# Minibinder variants against an ArsR family transcriptional regulator

The target is an ArsR family transcriptional regulator from Halobacteria.

Target sequence: MKFKVVPEPAPSIDRIAEVQRAVPLVPDGETSCCVRVMEQAGVPSQDRAKEWLTFLRALELVEETDGEYRRLPREVDPEALRSAFLQRVYLAEEVVATLDAAEEPLAAETVFERLADRLPQWERLRHTDPESVWRERVNRLLEWACTFGLAERVDGAYAGA

Starting binder sequence: MEKVIDKLAKKLIELEREVERLESILDSVIDLFKENGLENTEDYRIIVSFLRSQVEYYRNAKDEFEDSLDELTNRTGYNKKLKQ

The predicted pose of the binder on its target:
Amino acid sequence: MKFKVVPEPAPSIDRIAEVQRAVPLVPDGETSCCVRVMEQAGVPSQDRAKEWLTFLRALELVEETDGEYRRLPREVDPEALRSAFLQRVYLAEEVVATLDAAEEPLAAETVFERLADRLPQWERLRHTDPESVWRERVNRLLEWACTFGLAERVDGAYAGA
Amino acid sequence: MEKVIDKLAKKLIELEREVERLESILDSVIDLFKENGLENTEDYRIIVSFLRSQVEYYRNAKDEFEDSLDELTNRTGYNKKLKQ
């Protein structure tokens, strides 16, 4: 199972730990967990909090069972985060591979263009503006790759780390 | 196979919409109990637990269907042919 949604990128994995701490150890429903994420981690809306819950599941820091969420009692480990990001986040591996194969740093738009044949094109039936959705997701993947040390910024472009 | 994939995608979107309707119903039931001060009753726990479990069952079915569709589109070259 691969997770397509990632939240607004943060410059440090400390933000991930902060958001994770808002999720309770005792299972609780999605709405309650979203409110906790909003109030305790300063996430601006329920939609943004749902993105965070999804991402924390992808990173194996939160568990969902029967519609309830709980924090897994483990510390945020950079190596484990990199591995989970590459294995469980849709297109994350492909984004990083695109940067690693490039002879020069790539602008986000160029990365998007090179991944165009990997995008789930059936989603044009799901979204009013599918290209905008996937451009934003690729932009976020590049930034999260930088946060995880899988990529680096070079003068407004991205290179493999 | 492209025609089949387009039809499967439409069925997945239909399922997604039905899951959203079920989620809305669950929210409405929860609100109804809370508006009447009944959220700490055994009846609330039984009804909400059942509905929450059903919503999650169909949400998981939708997610698994989506994963299968994505795998099919990559394996068959569907995404390449429609990348515009």
């Amino acid at each position: 199972m691969k997770f397509k949604v990632v939240p607004e990128p943060a410059p440090s994995i400390d933000r991930i730990a902060e958001v994770q701490r808002a999720v309770p150890l005792v299972p609780d429903g999605e709405t309650s967990c979203c409110v906790r994420v909003m109030e305790q981690a300063g996430v601006p809306s329920q939609d943004r909090a749902k993105e965070w819950l999804t991402f924390l599941r992808a990173l194996e820091l939160v568990e969902e069972t029967d519609g309830e969420y709980r924090r897994l009692p483990r510390e945020v480990d950079p190596e484990a985060l990199r591995s989970a990001f590459l294995q469980r986040v849709y297109l994350a591996e492909e984004v990083v591979a695109t940067l690693d194969a490039a002879e020069e740093p790539l602008a986000a738009e160029t990365v998007f263009e090179r991944l165009a044949d990997r995008l789930p094109q059936w989603e044009r039936l799901r979204h009013t503006d599918p290209e905008s959705v996937w451009r934003e997701r690729v932009n976020r993947l590049l930034e999260w790759a930088c946060t995880f040390g899988l990529a680096e910024r070079v003068d407004g472009a991205y290179a493999g780390a | 196979m492209e025609k089949v994939i387009d039809k499967l995608a439409k069925k997945l979107i239909e399922l997604e919409r039905e899951v959203e309707r079920l989620e809305s119903i669950l929210d409405s039931v929860i609100d109804l109990f809370k508006e009447n001060g009944l959220e700490n009753t055994e009846d609330y726990r039984i009804i909400v637990s059942f509905l929450r479990s059903q919503v999650e069952y169909y949400r998981n079915a939708k997610d698994e269907f989506e994963d299968s569709l994505d795998e099919l589109t990559n394996r068959t070259g569907y995404n390449k042919k429609l990348k515009q």

Every structure and binding outcome here comes from calculation, not from experiment.

1. The swap Arg59Phe, in the binder's second helix, is predicted to bind far more weakly than the starting design, which remains the template. Arg59 forms a salt bridge with target Glu30, whereas the phenylalanine variant cannot be placed reliably on the target. An uncharged aromatic ring probably suits this acidic patch poorly.

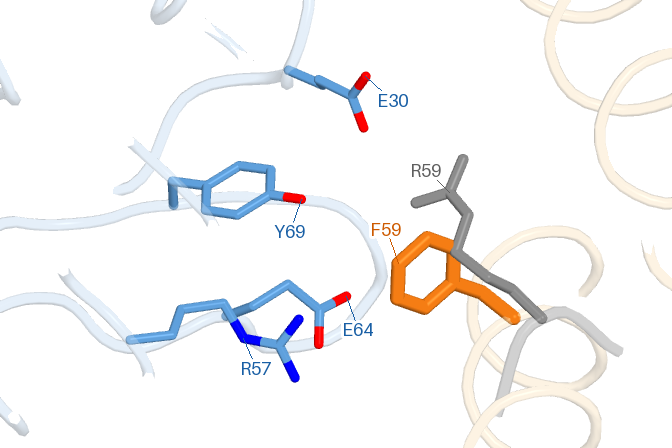
Arg59Phe is shown with target Glu30, Arg57, Glu64 and Tyr69, with the old side chain gray, the new one orange and target residues blue. The close-ups each come from a single predicted structure, whose polar contacts are dashed; the text follows the consensus of the predictions, so the two can differ.

2. Arg59Lys leaves predicted affinity about the same, and the template keeps arginine. Lysine gives up the salt bridge to target Glu30 and only grazes target Glu64 and Tyr69. That bridge therefore seems dispensable, and a flexible, positive side chain may be what matters here.

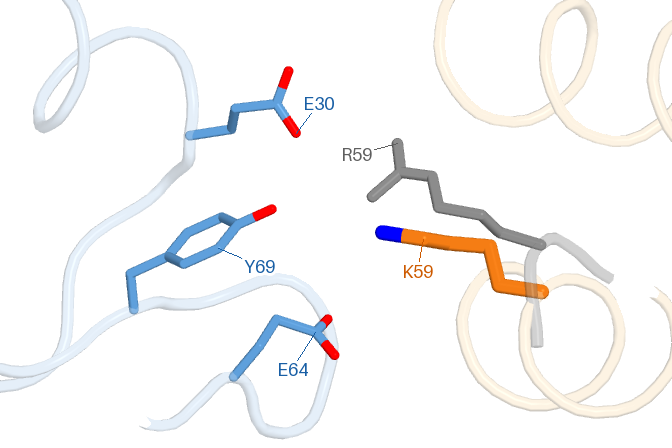
Arg59Lys is shown with target Glu30, Glu64 and Tyr69.

3. Lys10His and Asp67Tyr together are predicted to boost binding, and both enter the template. In the first helix, His10 rests against target Leu125, which lysine hardly reaches. In the second, Tyr67 lies against target Met1, as aspartate does. Elsewhere, binder Asp6 loses its salt bridge to target Arg124, and binder Tyr78 its packing against target Gln121 and Trp122. Better cover of nonpolar side chains may outweigh those losses, though neither swap can be credited alone.

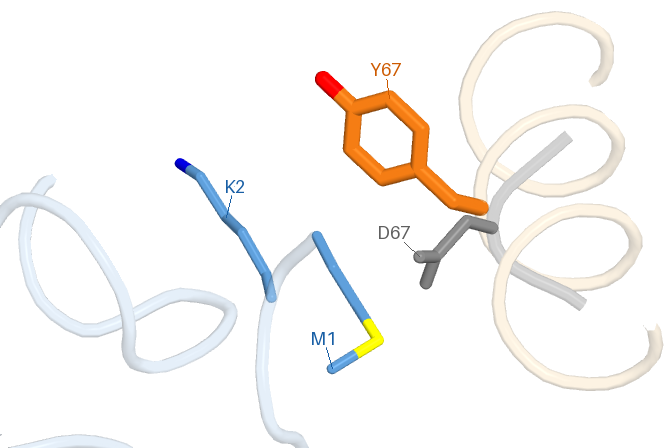
Asp67Tyr is shown with target Met1 and Lys2.

4. Arg59Asn with Glu66Val gives a large predicted loss. In the template's second helix, Arg59 pairs with target Glu30, while Glu66 forms salt bridges with target Lys4 and Arg126 and leans on target Trp122. The variant neutralizes both positions and has no dependable bound structure, so the share of each swap is unknown.

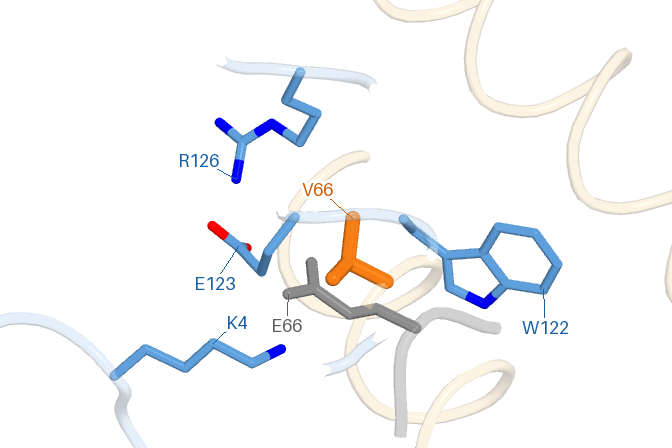
Glu66Val is shown with target Lys4, Trp122, Glu123 and Arg126.

5. Glu16Pro is strongly disfavored by the calculation. Glu16 reaches from the first helix to form a salt bridge with target Arg126, and with proline no clear binding arrangement emerges. Proline removes the charge and lacks the backbone NH that a helix uses for hydrogen bonding, so either effect could be responsible.

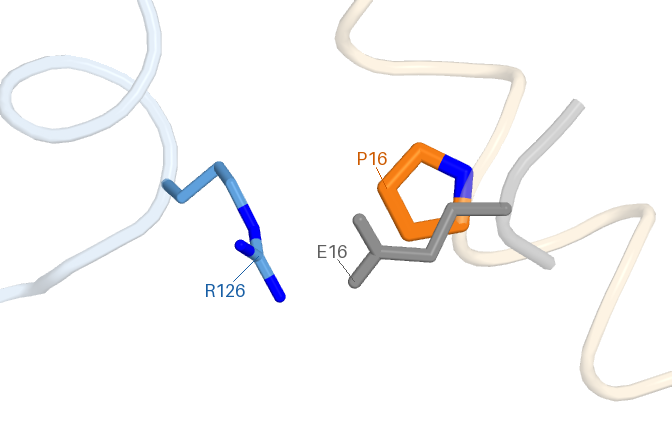
Glu16Pro is shown with target Arg126.

6. With Leu12Ile and Glu66Lys, predicted affinity is far lower. Both original residues touch target Trp122, and the variant's position on the target is uncertain. Lysine would bring a positive charge next to target Lys4 and Arg126, a plausible source of repulsion, but the branched isoleucine in the first helix may also contribute.

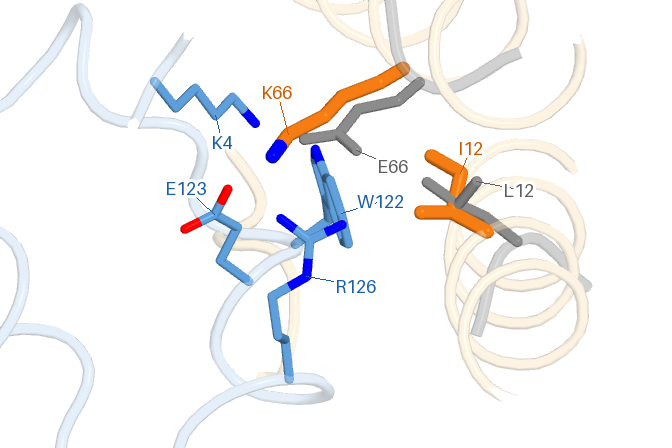
Glu66Lys and Leu12Ile are overlaid on the template's pose, with target Lys4, Trp122, Glu123 and Arg126.

7. Asn79Asp is predicted to diminish binding sharply. Asn79, in the third helix, hydrogen-bonds to the backbone of target Leu119 and Gln121 and sits against the latter. The variant yields no trustworthy complex. Aspartate has nearly the same shape, but its side chain cannot donate a hydrogen bond, which suggests that the site needs a donor or dislikes the charge.

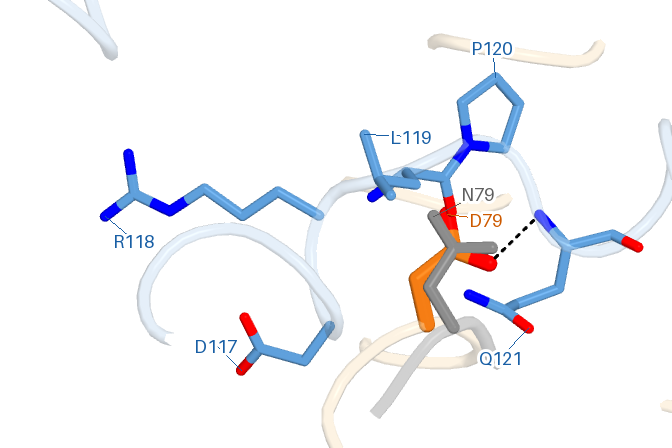
Asn79Asp is shown with target Asp117, Arg118, Leu119, Pro120 and Gln121.

8. The Arg52Asn variant is predicted to bind much more weakly. Arg52, in the second helix, forms a salt bridge with target Glu68, and after the swap the binder finds no convincing placement. Asparagine is neutral and probably too short to replace that interaction.

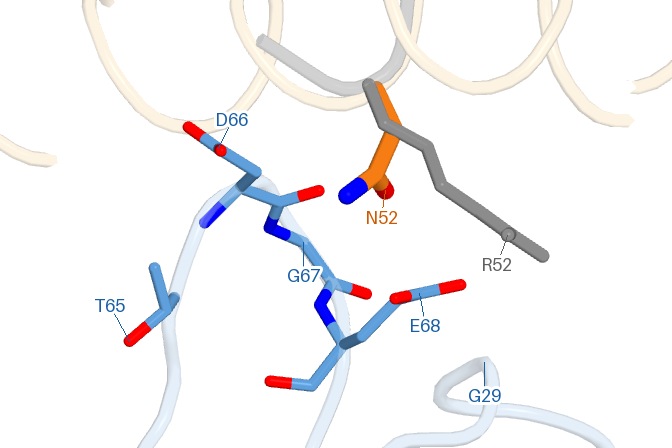
Arg52Asn is overlaid on the template's pose, with target Gly29, Thr65, Asp66, Gly67 and Glu68.

9. Ser53Lys brings a predicted gain and joins the template. The second-helix serine only brushes Asp66 in a target loop, whereas the longer lysine settles against it. Added contact and a positive charge near an acidic loop could both help, although no salt bridge is modelled between them.

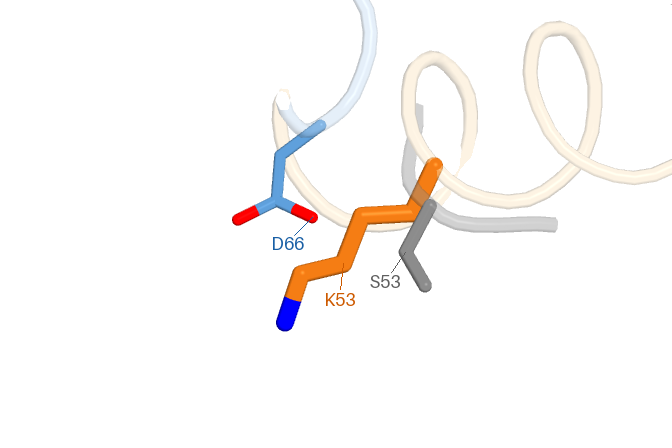
Ser53Lys is shown with target Asp66.

10. Tyr78Phe combined with Asn79Asp is heavily disfavored by the calculation. In the current template's third helix, Tyr78 contacts target Gln121 and Trp122, but Phe78 lies against target Arg118 instead. Asp79 loses asparagine's hydrogen bonds and holds no stable contact. Binder Ile13, Glu56 and Leu82 also lose their packing against target Arg126, Glu64 and Gln121, respectively. Since Asn79Asp alone gives a large predicted loss, this says little about phenylalanine.

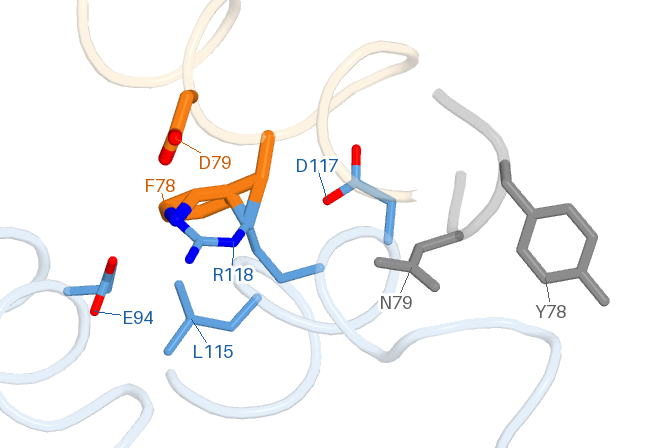
Asn79Asp and Tyr78Phe are shown with the old binder overlaid on the new pose, beside target Glu94, Leu115, Asp117 and Arg118.

11. Glu66Trp makes predicted affinity much lower. Glutamate packs against target Lys4 and Trp122 and pairs with the charges of target Lys4 and Arg126, despite the nearby negative charge of target Glu123. The variant cannot be positioned with any certainty. Tryptophan cannot form salt bridges, and its bulk may also crowd the site.

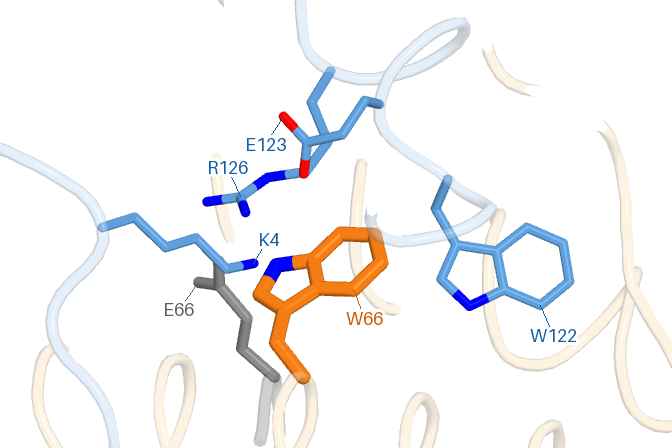
Glu66Trp is shown with target Lys4, Trp122, Glu123 and Arg126.

12. Tyr67Met is predicted to diminish binding, so tyrosine stays. Its ring rests on target Met1, which the replacement methionine scarcely touches. A broad, rigid side chain seems to cover the target's N-terminus better than a slender, flexible one.

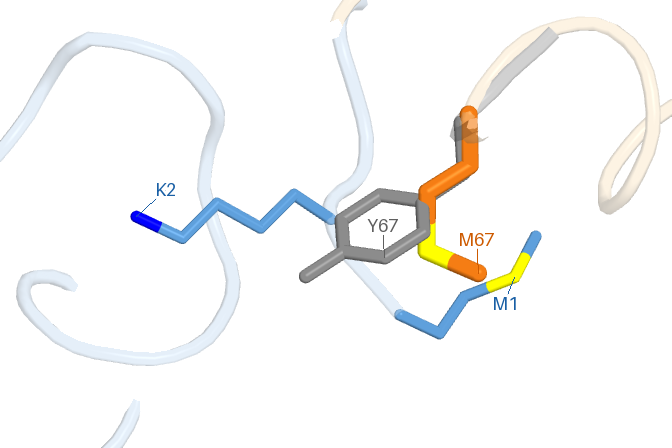
Tyr67Met is shown with target Met1 and Lys2.

13. The Glu56Ser variant is predicted to bind far more tightly and becomes the template. Glu56, in the second helix, lies along target residues Glu64 to Gly67 and hydrogen-bonds to their backbone, but holds its negative charge close to target Glu64 and Asp66. Serine hydrogen-bonds to target Glu64 while retaining contact with target Asp66 and a hydrogen bond to the backbone of target Gly67. Relief of repulsion is the likely benefit, even though binder Arg52 loses its packing against target Gly67 and binder Arg59 loses a salt bridge to target Glu64.

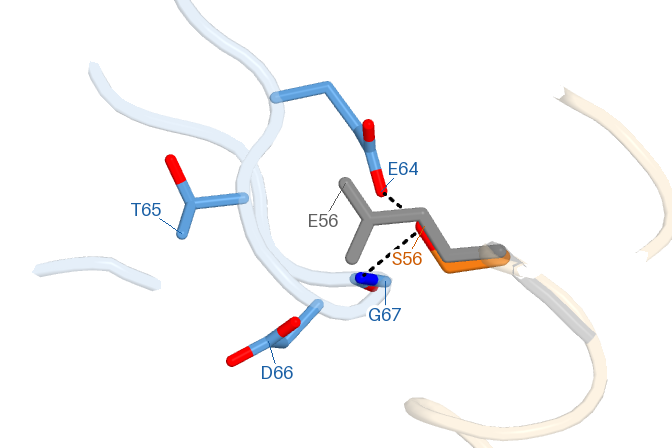
Glu56Ser is shown with target Glu64, Thr65, Asp66 and Gly67.

14. Asn79Asp with Lys80Glu is a predicted loss. Asp79 keeps the packing and backbone hydrogen bond at target Gln121 but loses the bond to target Leu119. Lys80 touches target Asp117, whereas Glu80, perhaps repelled, finds no lasting partner. Binder Tyr67, Asp70 and Leu82 also stop packing against target Lys2, Tyr90 and Gln121, respectively. The contacts do not establish why this loss is milder than in the other Asp79 variants, which use different templates.

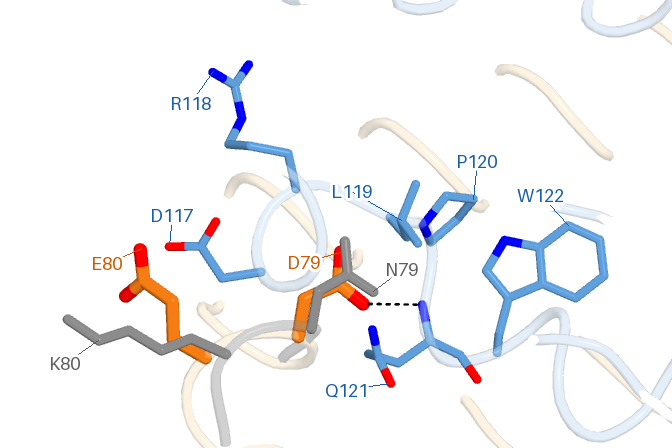
Asn79Asp and Lys80Glu are shown with target residues Asp117 through Trp122.

15. Glu66Thr is disfavored by the calculation. Threonine only skims target Lys4 and Trp122, and the salt bridges to target Lys4 and Arg126 disappear. Among other shifts, binder Ile13 and Tyr67 lose their packing against target Arg126 and Lys2, respectively. A predicted loss with a small residue, as well as with tryptophan, points to a need for glutamate's charge and reach.

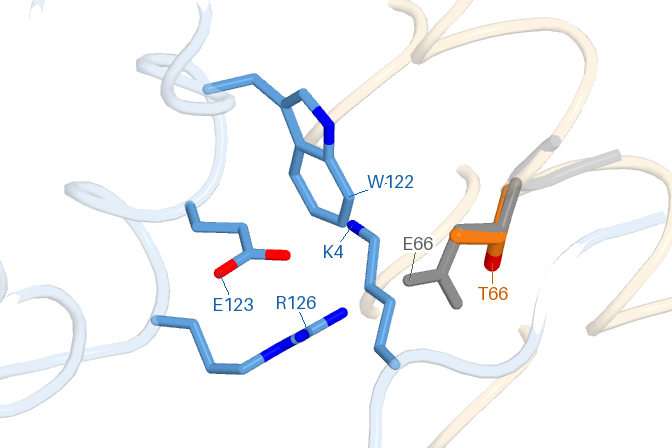
Glu66Thr is shown with target Lys4, Trp122, Glu123 and Arg126.

16. Glu66Met and Tyr67Ile together are predicted to diminish binding greatly, leaving the template unchanged. Met66 preserves the packing against target Lys4 and Trp122 but forms no salt bridges, while Ile67 makes only glancing contact with target Met1 and Lys2, where tyrosine sits snugly. A new hydrogen bond from binder Asn74 to target Arg118 does not compensate. Lost charge pairing and lost aromatic contact may both contribute.

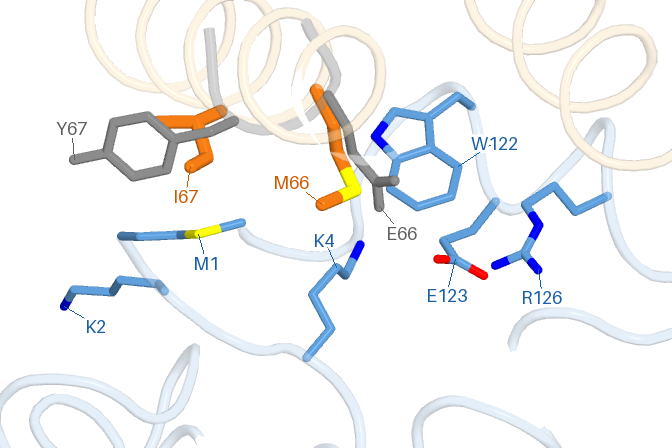
Glu66Met and Tyr67Ile are shown with target Met1, Lys2, Lys4, Trp122, Glu123 and Arg126.

The best design overall is variant 13, which carries Lys10His, Ser53Lys, Glu56Ser and Asp67Tyr. Its predicted affinity is far higher than that of the starting design, and its interface is modelled with confidence.

Final binder sequence: MEKVIDKLAHKLIELEREVERLESILDSVIDLFKENGLENTEDYRIIVSFLRKQVSYYRNAKDEFEYSLDELTNRTGYNKKLKQ

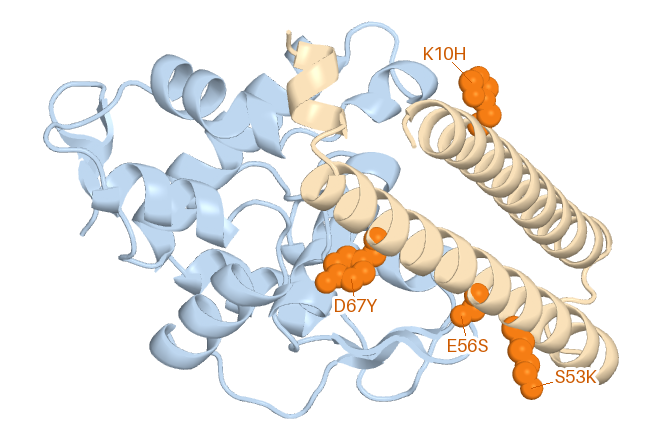
The whole final complex shows the target in pale blue and the binder in pale orange, with side chains that differ from the start as orange spheres.

Facing the target's acidic Glu30, Glu64, Asp66 and Glu68, the predictions favor long, positive binder side chains: arginine at 52, lysine at 53, and arginine or lysine at 59. At binder position 56 they strongly prefer a small, neutral serine to glutamate. Farther along the same helix the charge preference reverses, with binder Glu66 pairing with target Lys4 and Arg126. Binder Glu16 and Asp70 add salt bridges to this basic patch, and the aromatic Tyr67 covers the target's N-terminus.

Binder Ala9, Leu12, Leu69 and Tyr78 surround target Trp122, while binder His10 and Ile13 meet target Leu125, though none of these is varied alone. In the third helix, the predictions favor a neutral amide at 79 that can hydrogen-bond to the target backbone. They argue against acidic residues at binder positions 56 and 79, proline at 16, asparagine at 52, phenylalanine at 59, methionine at 67 and giving up glutamate at 66.